Interviewer: What is the starting design, and how does it sit? It is an antibody Fv against a methyltransferase type 11 domain-containing protein from Caldiarchaeum subterraneum, possibly just one domain of it.

Target: MRKNVDDVAYLDYDTLSEGYDELYGDEQRAKHHHAVDRVREPVSRVCDAGCGTALFLETIRSRLGPVDYVGFDTAANMLAKAASRADAYTHLVQADANHMPFRCKVFSHLFCLTVIHHLNPQQFIREAHRTTTTKIIISQHKRLTPRLTGHPAEENETVDEIITIKPEPL

Starting design: VH: QVQLVQSGAEVKKPGSSVKVSCKASGGSFSERPISWVRQAPGQGLEWMGGILPVIDVTNYAQKFQGRVTITADESTSTAYMELSSLRSEDTAVYYCARSGPDSFGLAFWGQGTLVTVSS VL: DIQMTQSPSSLSASVGDRVTITCRASQSIMDLLNWYQQKPGKAPKLLIYAADNLQSGVPSRFSGSGSGTDFTLTISSLQPEDFATYYCQQTLGQDITFGQGTKVEIK

In silico complex, binder last:
Amino acid sequence: MRKNVDDVAYLDYDTLSEGYDELYGDEQRAKHHHAVDRVREPVSRVCDAGCGTALFLETIRSRLGPVDYVGFDTAANMLAKAASRADAYTHLVQADANHMPFRCKVFSHLFCLTVIHHLNPQQFIREAHRTTTTKIIISQHKRLTPRLTGHPAEENETVDEIITIKPEPL
Amino acid sequence: QVQLVQSGAEVKKPGSSVKVSCKASGGSFSERPISWVRQAPGQGLEWMGGILPVIDVTNYAQKFQGRVTITADESTSTAYMELSSLRSEDTAVYYCARSGPDSFGLAFWGQGTLVTVSS
Amino acid sequence: DIQMTQSPSSLSASVGDRVTITCRASQSIMDLLNWYQQKPGKAPKLLIYAADNLQSGVPSRFSGSGSGTDFTLTISSLQPEDFATYYCQQTLGQDITFGQGTKVEIK
Repeated sequence: MRKNVDDVAYLDYDTLSEGYDELYGDEQRAKHHHAVDRVREPVSRVCDAGCGTALFLETIRSRLGPVDYVGFDTAANMLAKAASRADAYTHLVQADANHMPFRCKVFSHLFCLTVIHHLNPQQFIREAHRTTTTKIIISQHKRLTPRLTGHPAEENETVDEIITIKPEPL
Repeated sequence: QVQLVQSGAEVKKPGSSVKVSCKASGGSFSERPISWVRQAPGQGLEWMGGILPVIDVTNYAQKFQGRVTITADESTSTAYMELSSLRSEDTAVYYCARSGPDSFGLAFWGQGTLVTVSS
Repeated sequence: DIQMTQSPSSLSASVGDRVTITCRASQSIMDLLNWYQQKPGKAPKLLIYAADNLQSGVPSRFSGSGSGTDFTLTISSLQPEDFATYYCQQTLGQDITFGQGTKVEIK
């Protein structure tokens, strides 16, 4: 069972939810823009692994237009909130990033934004390679573990660093 | 040169079910959403739901939730719409339609399938 | 539930006329609005997507405009083949909805 390092900050997430969103919302948007800055190739379908409430959809729509967006998360209550942001080109799925219910090579770009410390990084990256054709973009917290290692990371002004991976062909 | 060819007209009794097929050719079947839209005689267009075959995710219009089932068979490039518990007001032409690769509207339409529900 | 209201419900016009059809959304839908043409006994045909983008193969006399809640389809010079029913469609919500239609008839 995973436990946060500061019990006061994690005692009651629901009670802190408005303050939490304000405290972290601008930084999340900054991370999202940095992640999309790594897109250089044509986009056919994007995956947001661990999408939460799908805040990333705002950046996808403003930067990439109405491409097909597939967001998935294990948390049904997060996906219920994500549905209020959904449009006709938004596809929400309840799923585990370590065992993605998608066939090989169905996404051009896959994003994993500040989620990998909740995952098994090696299982996740194997699934990301399997499902993605063009680019895998991971934003991971500089201080939290587990992290994906063995790849060059680009730092920015946020608490995250970005790893960009070209998926292996099948 | 995407083409959508639907199954033929059907006459059904109230309370039964109908399953309409939509076979795609001339393009990638799985890559964009396929929608089902119906039109009662003299009436407008009504979206029933759709499917994105590549990931097998469906969405249904609230009005049809619980009565409609939409599926896709990628091996035959065929989508299906099944409507259960038919009533006379379900008499309509049923269309399948698909978004184009760069278009966010329904660029490709089947010829339509007339379903008549009568006793 | 996003309601789409078209105006007028029907109109009569002559070949060569400029025709304007409006569509109003019950809430802002940004530019997520499509226009379709349907002739009797035929499937609808996409004319305009995302408010103002002309679908490939559609004549340039058709144009779309608007954003937010108010949208317009314009036919700059009506032709004999343009007598049809026109529908708008919003795609913002997961429940896609169409306008009730506007019938364009020969005067």

Designer: All structures and effects on binding here are computed, and none has been tested experimentally. Numbering runs sequentially along each chain.

Heavy Glu31, Arg32 and framework Glu74 form salt bridges with target Arg45, Asp68 and Arg103, respectively. In CDR-H2, heavy Leu52, Val54 and Ile55 cover target Val70, His91, Phe102, Arg103 and Val106. Heavy Phe104 in CDR-H3 meets target Pro66 and Tyr89, while CDR-L3 lies along the target loop bearing Ala86 and Ala88.

Interviewer: What happens with heavy p.Arg32Lys + heavy p.Ser99Ala + light p.Gly93Asp?

Designer: Heavy Arg32 pairs with target Asp68, heavy Ser99 has no steady contact, and light Gly93 grazes target Ala88. The variant is a far poorer predicted binder, with no reliable placement on the target. Lysine may reproduce arginine's salt bridge badly, or aspartate may crowd the loop, but no single replacement can be blamed.

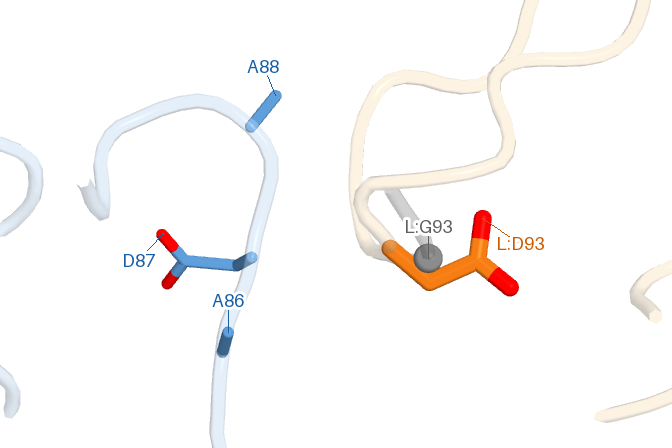
Light p.Gly93Asp is shown near target Ala86, Asp87 and Ala88, with the old side chain gray, the new one orange and the target blue. The close-ups each come from a single predicted structure, whose polar contacts are dashed; the text goes by what most predictions agree on, which may be fewer bonds.

Interviewer: And heavy p.Phe104Thr?

Designer: Phe104 rests against target Pro66 and Tyr89 and makes a backbone hydrogen bond with Tyr89. The modelled interface deteriorates sharply, leaving no dependable pose. A small polar side chain probably cannot cover those rings as phenylalanine does.

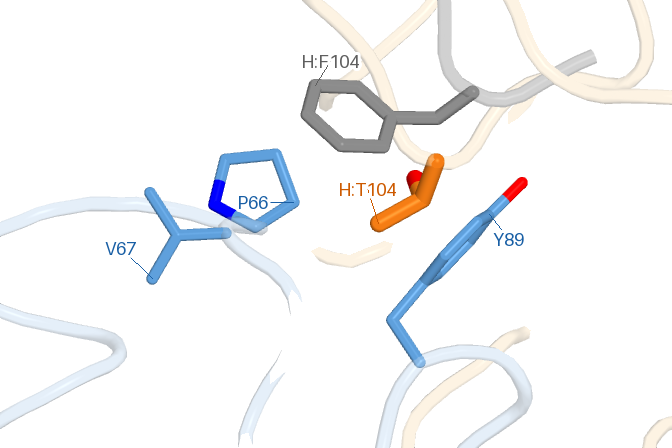
Heavy p.Phe104Thr is shown with target Pro66, Val67 and Tyr89.

Interviewer: How does heavy p.Phe104Leu compare?

Designer: It replaces the same ring against target Pro66 and Tyr89, and is predicted to diminish binding greatly. Again the binding arrangement is uncertain. Leucine is hydrophobic, so the site seems to need phenylalanine's size or flat aromatic face as well.

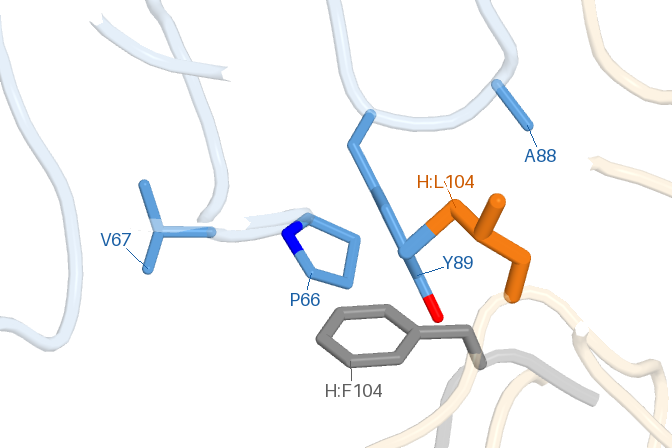
Heavy p.Phe104Leu is shown with target Pro66, Val67, Ala88 and Tyr89.

Interviewer: What about heavy p.Pro33Val?

Designer: Pro33, in CDR-H1, only brushes target Asp68 and His91. This variant is a far better predicted binder and becomes the working design.

Val33 lies against target Tyr89, and contacts shift elsewhere. Heavy Trp47 reaches target Ala88, heavy Val57 meets His91, and heavy Asn59 hydrogen-bonds to the backbone of Thr90. Light Thr91 loses its backbone hydrogen bond with target Ala88, and light Gln94 loosens from Ala86. Valine's branched side chain and freer backbone may let the heavy chain settle more closely.

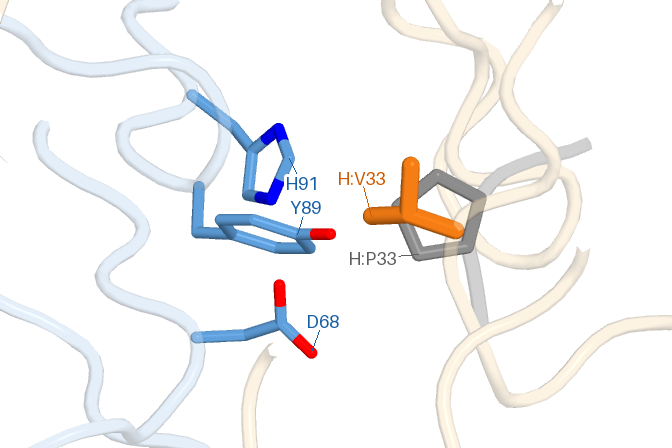
Heavy p.Pro33Val is shown with target Asp68, Tyr89 and His91.

Interviewer: What does light p.Gln94Lys do?

Designer: Gln94 now skims target Ala83, Ala86, Asp87 and Ala88. Predicted binding is essentially unchanged, so the working design keeps glutamine. Lysine hydrogen-bonds to the backbone of target Ala83, while heavy Arg32 comes near the like charge of target Arg45. These effects may cancel, or both may be minor.

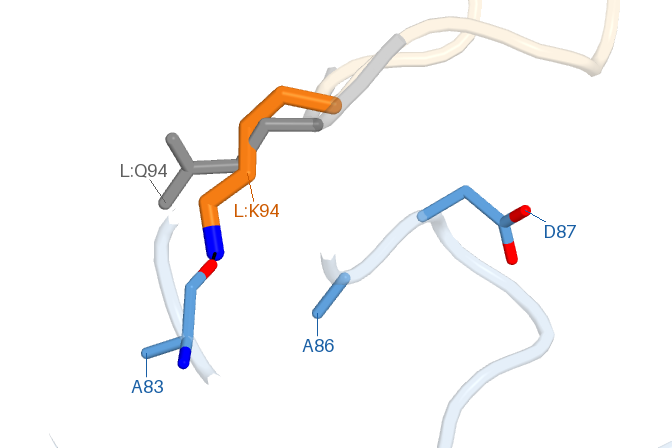
Light p.Gln94Lys is shown with target Ala83, Ala86 and Asp87.

Interviewer: And light p.Ile96Leu?

Designer: Ile96 sits against target Ala88. The modelled interface deteriorates severely, and the variant has no trustworthy pose. The two side chains are isomers, which suggests that the position of the branch matters in a tight space beside that alanine.

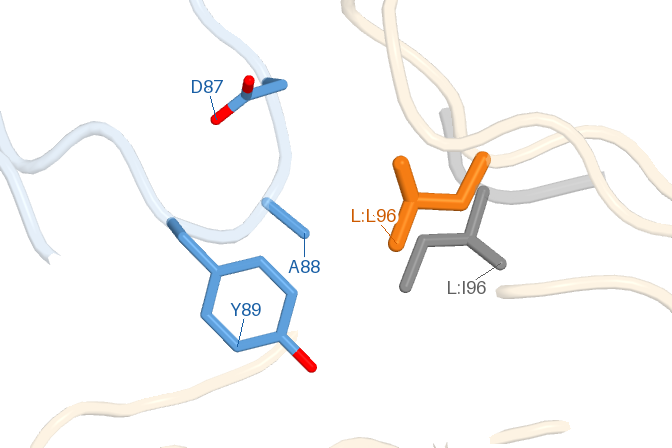
Light p.Ile96Leu is shown with target Asp87, Ala88 and Tyr89.

Interviewer: What comes of heavy p.Asp102Leu?

Designer: Asp102, in CDR-H3, has only a glancing contact with target Pro66. The variant is about an equal predicted binder and is not kept. Leucine is just as marginal against Pro66, so this position probably lies too far out for its chemistry to count.

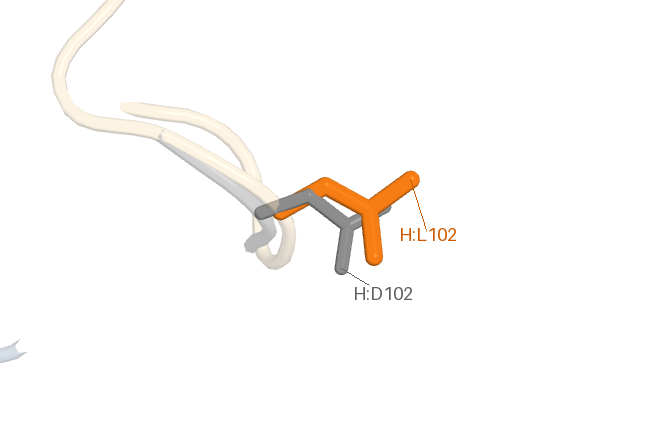
Heavy p.Asp102Leu is shown, with no target residue close enough to be drawn.

Interviewer: How about heavy p.Asn59Asp?

Designer: Asn59 hydrogen-bonds to the backbone of target Ala88 and Thr90. The replacement is predicted to diminish binding drastically, with no settled position for the antibody. Asparagine's amide can donate hydrogen bonds to backbone carbonyls. Aspartate cannot, and it probably leaves a poorly satisfied charge there.

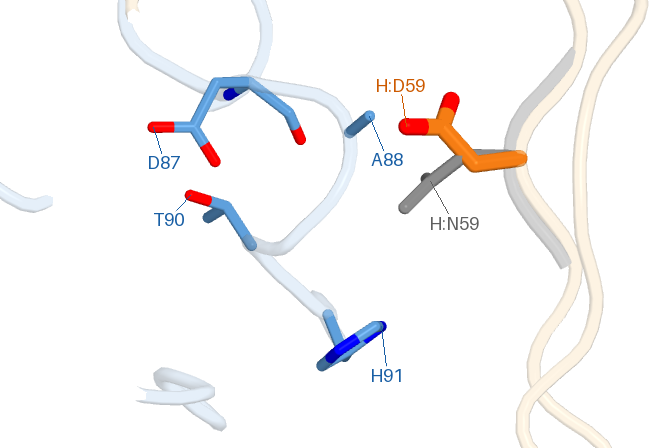
Heavy p.Asn59Asp, laid onto the earlier design's pose, is shown with target Asp87, Ala88, Thr90 and His91.

Interviewer: What about heavy p.Arg32Lys + heavy p.Val54Tyr + heavy p.Phe104Leu?

Designer: In the working design, Arg32 just reaches target Ser44 and Asp68, and Val54 leans on Arg103 and Val106. Phe104 contacts target Arg61, Pro66, Val67 and Tyr89, keeping its backbone hydrogen bond. This is a much poorer predicted binder that cannot be placed reliably. Losing phenylalanine could be enough, given its earlier behavior, so we learn little about the other replacements.

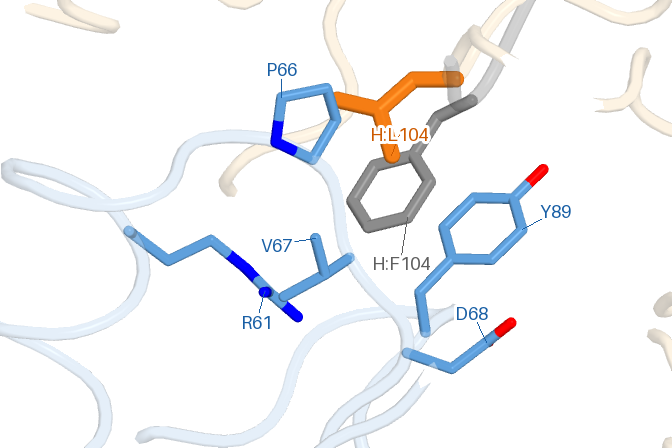
Heavy p.Phe104Leu, with the variant laid onto the earlier design's pose, is shown with target Arg61, Pro66, Val67, Asp68 and Tyr89.

Interviewer: And heavy p.Phe104Leu alone, in this working design?

Designer: It removes the same ring from target Arg61, Pro66, Val67 and Tyr89. The modelled interface deteriorates badly, and no convincing pose emerges. Leucine alone is therefore enough to cause such a loss, and the gain from heavy Val33 apparently cannot make up for the ring.

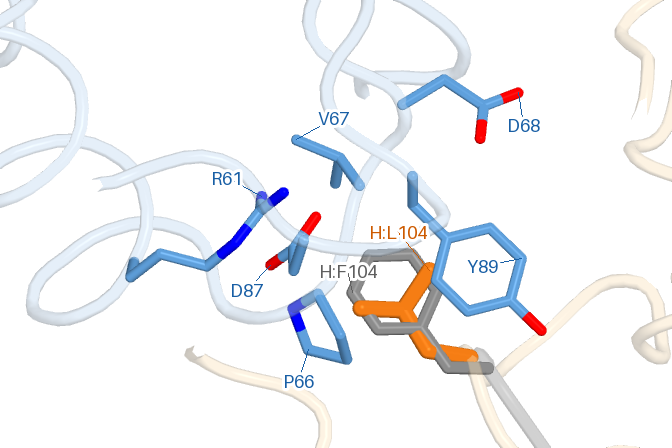
Heavy p.Phe104Leu is shown with target Arg61, Pro66, Val67, Asp68, Asp87 and Tyr89.

Interviewer: What happens with heavy p.Val54Ile?

Designer: Val54 touches target Arg103 and Val106. The replacement is predicted to boost binding and joins the working design. Ile54 keeps both contacts, extends to target Arg45 and makes a backbone hydrogen bond with Arg103. The extra carbon likely fills space along the arginines, whose stems offer nonpolar surface despite their charged tips.

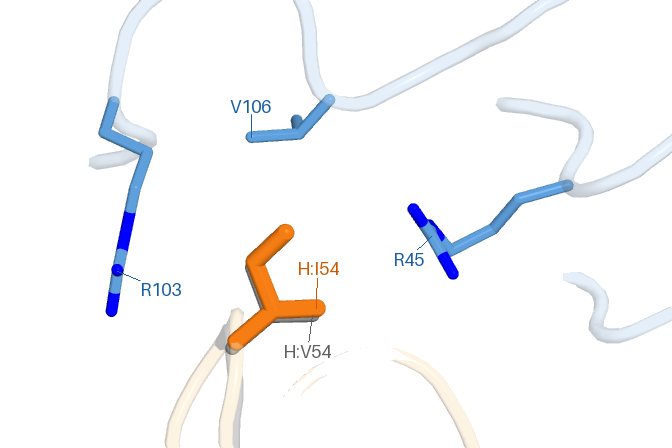
Heavy p.Val54Ile is shown with target Arg45, Arg103 and Val106.

Interviewer: And light p.Leu92Ala?

Designer: Leu92 lies against target Arg61. The modelled interface improves, and alanine is carried forward. Yet Ala92 only grazes target Asp87, and light Leu32 loses its contact with target Pro66. The contacts do not explain the gain, though relief of crowding is possible.

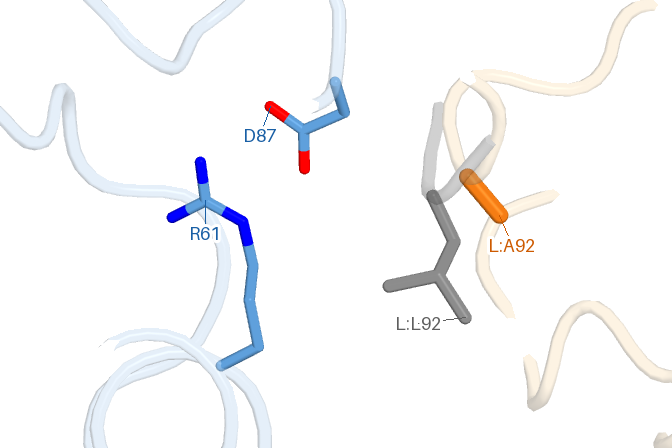
Light p.Leu92Ala is shown with target Arg61 and Asp87.

Interviewer: What about heavy p.Pro53Ile + heavy p.Ile54Asp + light p.Gln94Leu?

Designer: Heavy Pro53 brushes target Arg103, and heavy Ile54 contacts Arg45, Arg103 and Val106. Light Gln94 at this point hydrogen-bonds to the backbone of target Ala83. The variant is a far poorer predicted binder, without a credible pose. Aspartate might look suited to the arginines, but it gives up nonpolar contact. Removing proline could also reshape the loop, and leucine cannot make glutamine's side-chain hydrogen bond, so the cause stays unresolved.

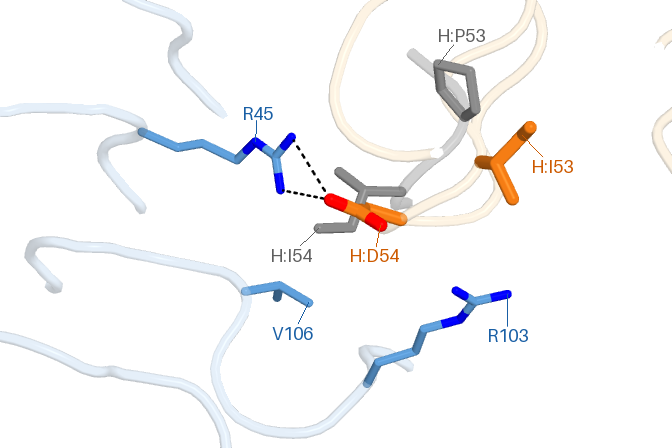
Heavy p.Ile54Asp + heavy p.Pro53Ile are shown with target Arg45, Arg103 and Val106.

Interviewer: And heavy p.Val57Thr + light p.Thr91Trp + light p.Gln94Lys?

Designer: Heavy Val57 rests on target His91, light Thr91 touches target Tyr89, and light Gln94 bonds to the Ala83 backbone. Together the replacements are predicted to boost binding, and all enter the working design.

Thr57 keeps the His91 contact and adds a hydrogen bond to it. Trp91 spreads across target Arg61, Pro66, Asp87 and Tyr89, while Lys94 merely skims the Ala83 to Ala88 stretch. The backbone hydrogen bond with target Arg103 passes from heavy Ile54 to heavy Pro53. Heavy Ile55 trades target His91 for Arg45 and Phe107, and heavy Glu31 loses its salt bridge with Arg45. Threonine and tryptophan are plausible contributors, since lysine alone changes little in an earlier design, but neither is isolated.

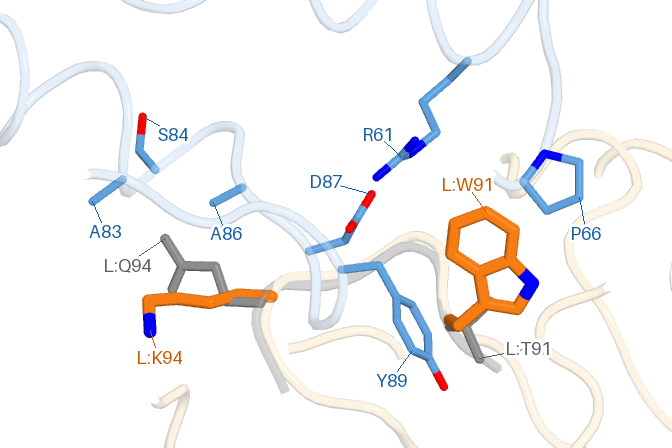
Light p.Thr91Trp + light p.Gln94Lys are shown with target Arg61, Pro66, Ala83, Ser84, Ala86, Asp87 and Tyr89.

Interviewer: Which design is best overall?

Designer: That last one, a far better predicted binder than the start, with a confidently modelled interface. It carries heavy p.Pro33Val + heavy p.Val54Ile + heavy p.Val57Thr + light p.Thr91Trp + light p.Leu92Ala + light p.Gln94Lys.

Final design: VH: QVQLVQSGAEVKKPGSSVKVSCKASGGSFSERVISWVRQAPGQGLEWMGGILPIIDTTNYAQKFQGRVTITADESTSTAYMELSSLRSEDTAVYYCARSGPDSFGLAFWGQGTLVTVSS VL: DIQMTQSPSSLSASVGDRVTITCRASQSIMDLLNWYQQKPGKAPKLLIYAADNLQSGVPSRFSGSGSGTDFTLTISSLQPEDFATYYCQQWAGKDITFGQGTKVEIK

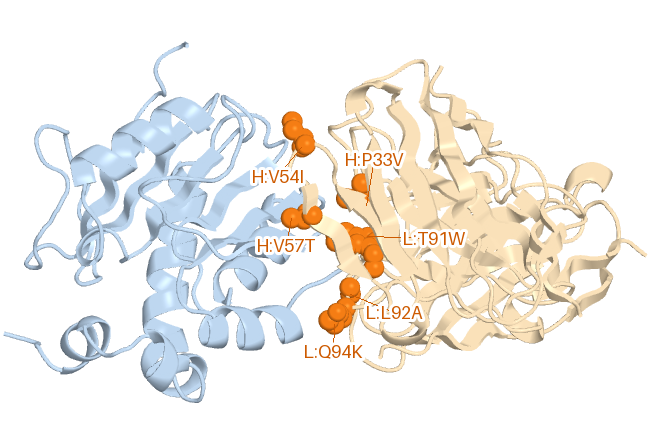
The whole final complex is shown with the target pale blue, the binder pale orange and side chains that differ from the start as orange spheres.

Interviewer: So what does this target want from a binder?

Designer: The predictions favor close-fitting nonpolar side chains around target Pro66, Ala88 and Tyr89: phenylalanine at heavy 104, valine at heavy 33 and isoleucine at light 96. They favor isoleucine at heavy 54 against target Arg45, Arg103 and Val106, and asparagine's neutral amide at heavy 59 facing the target backbone. Heavy Leu52, Ile55 and Glu74 also support the modelled interface, though no variant tests them.

Alanine is preferred to leucine at light 92. Tryptophan at light 91 and threonine at heavy 57 are supported only as part of a combination, while the lone replacements at heavy 102 and light 94 make little difference. The predictions argue against leucine or threonine at heavy 104, leucine at light 96 and aspartate at heavy 59. Even conservative-looking replacements can be costly where shape or hydrogen bonding is closely matched.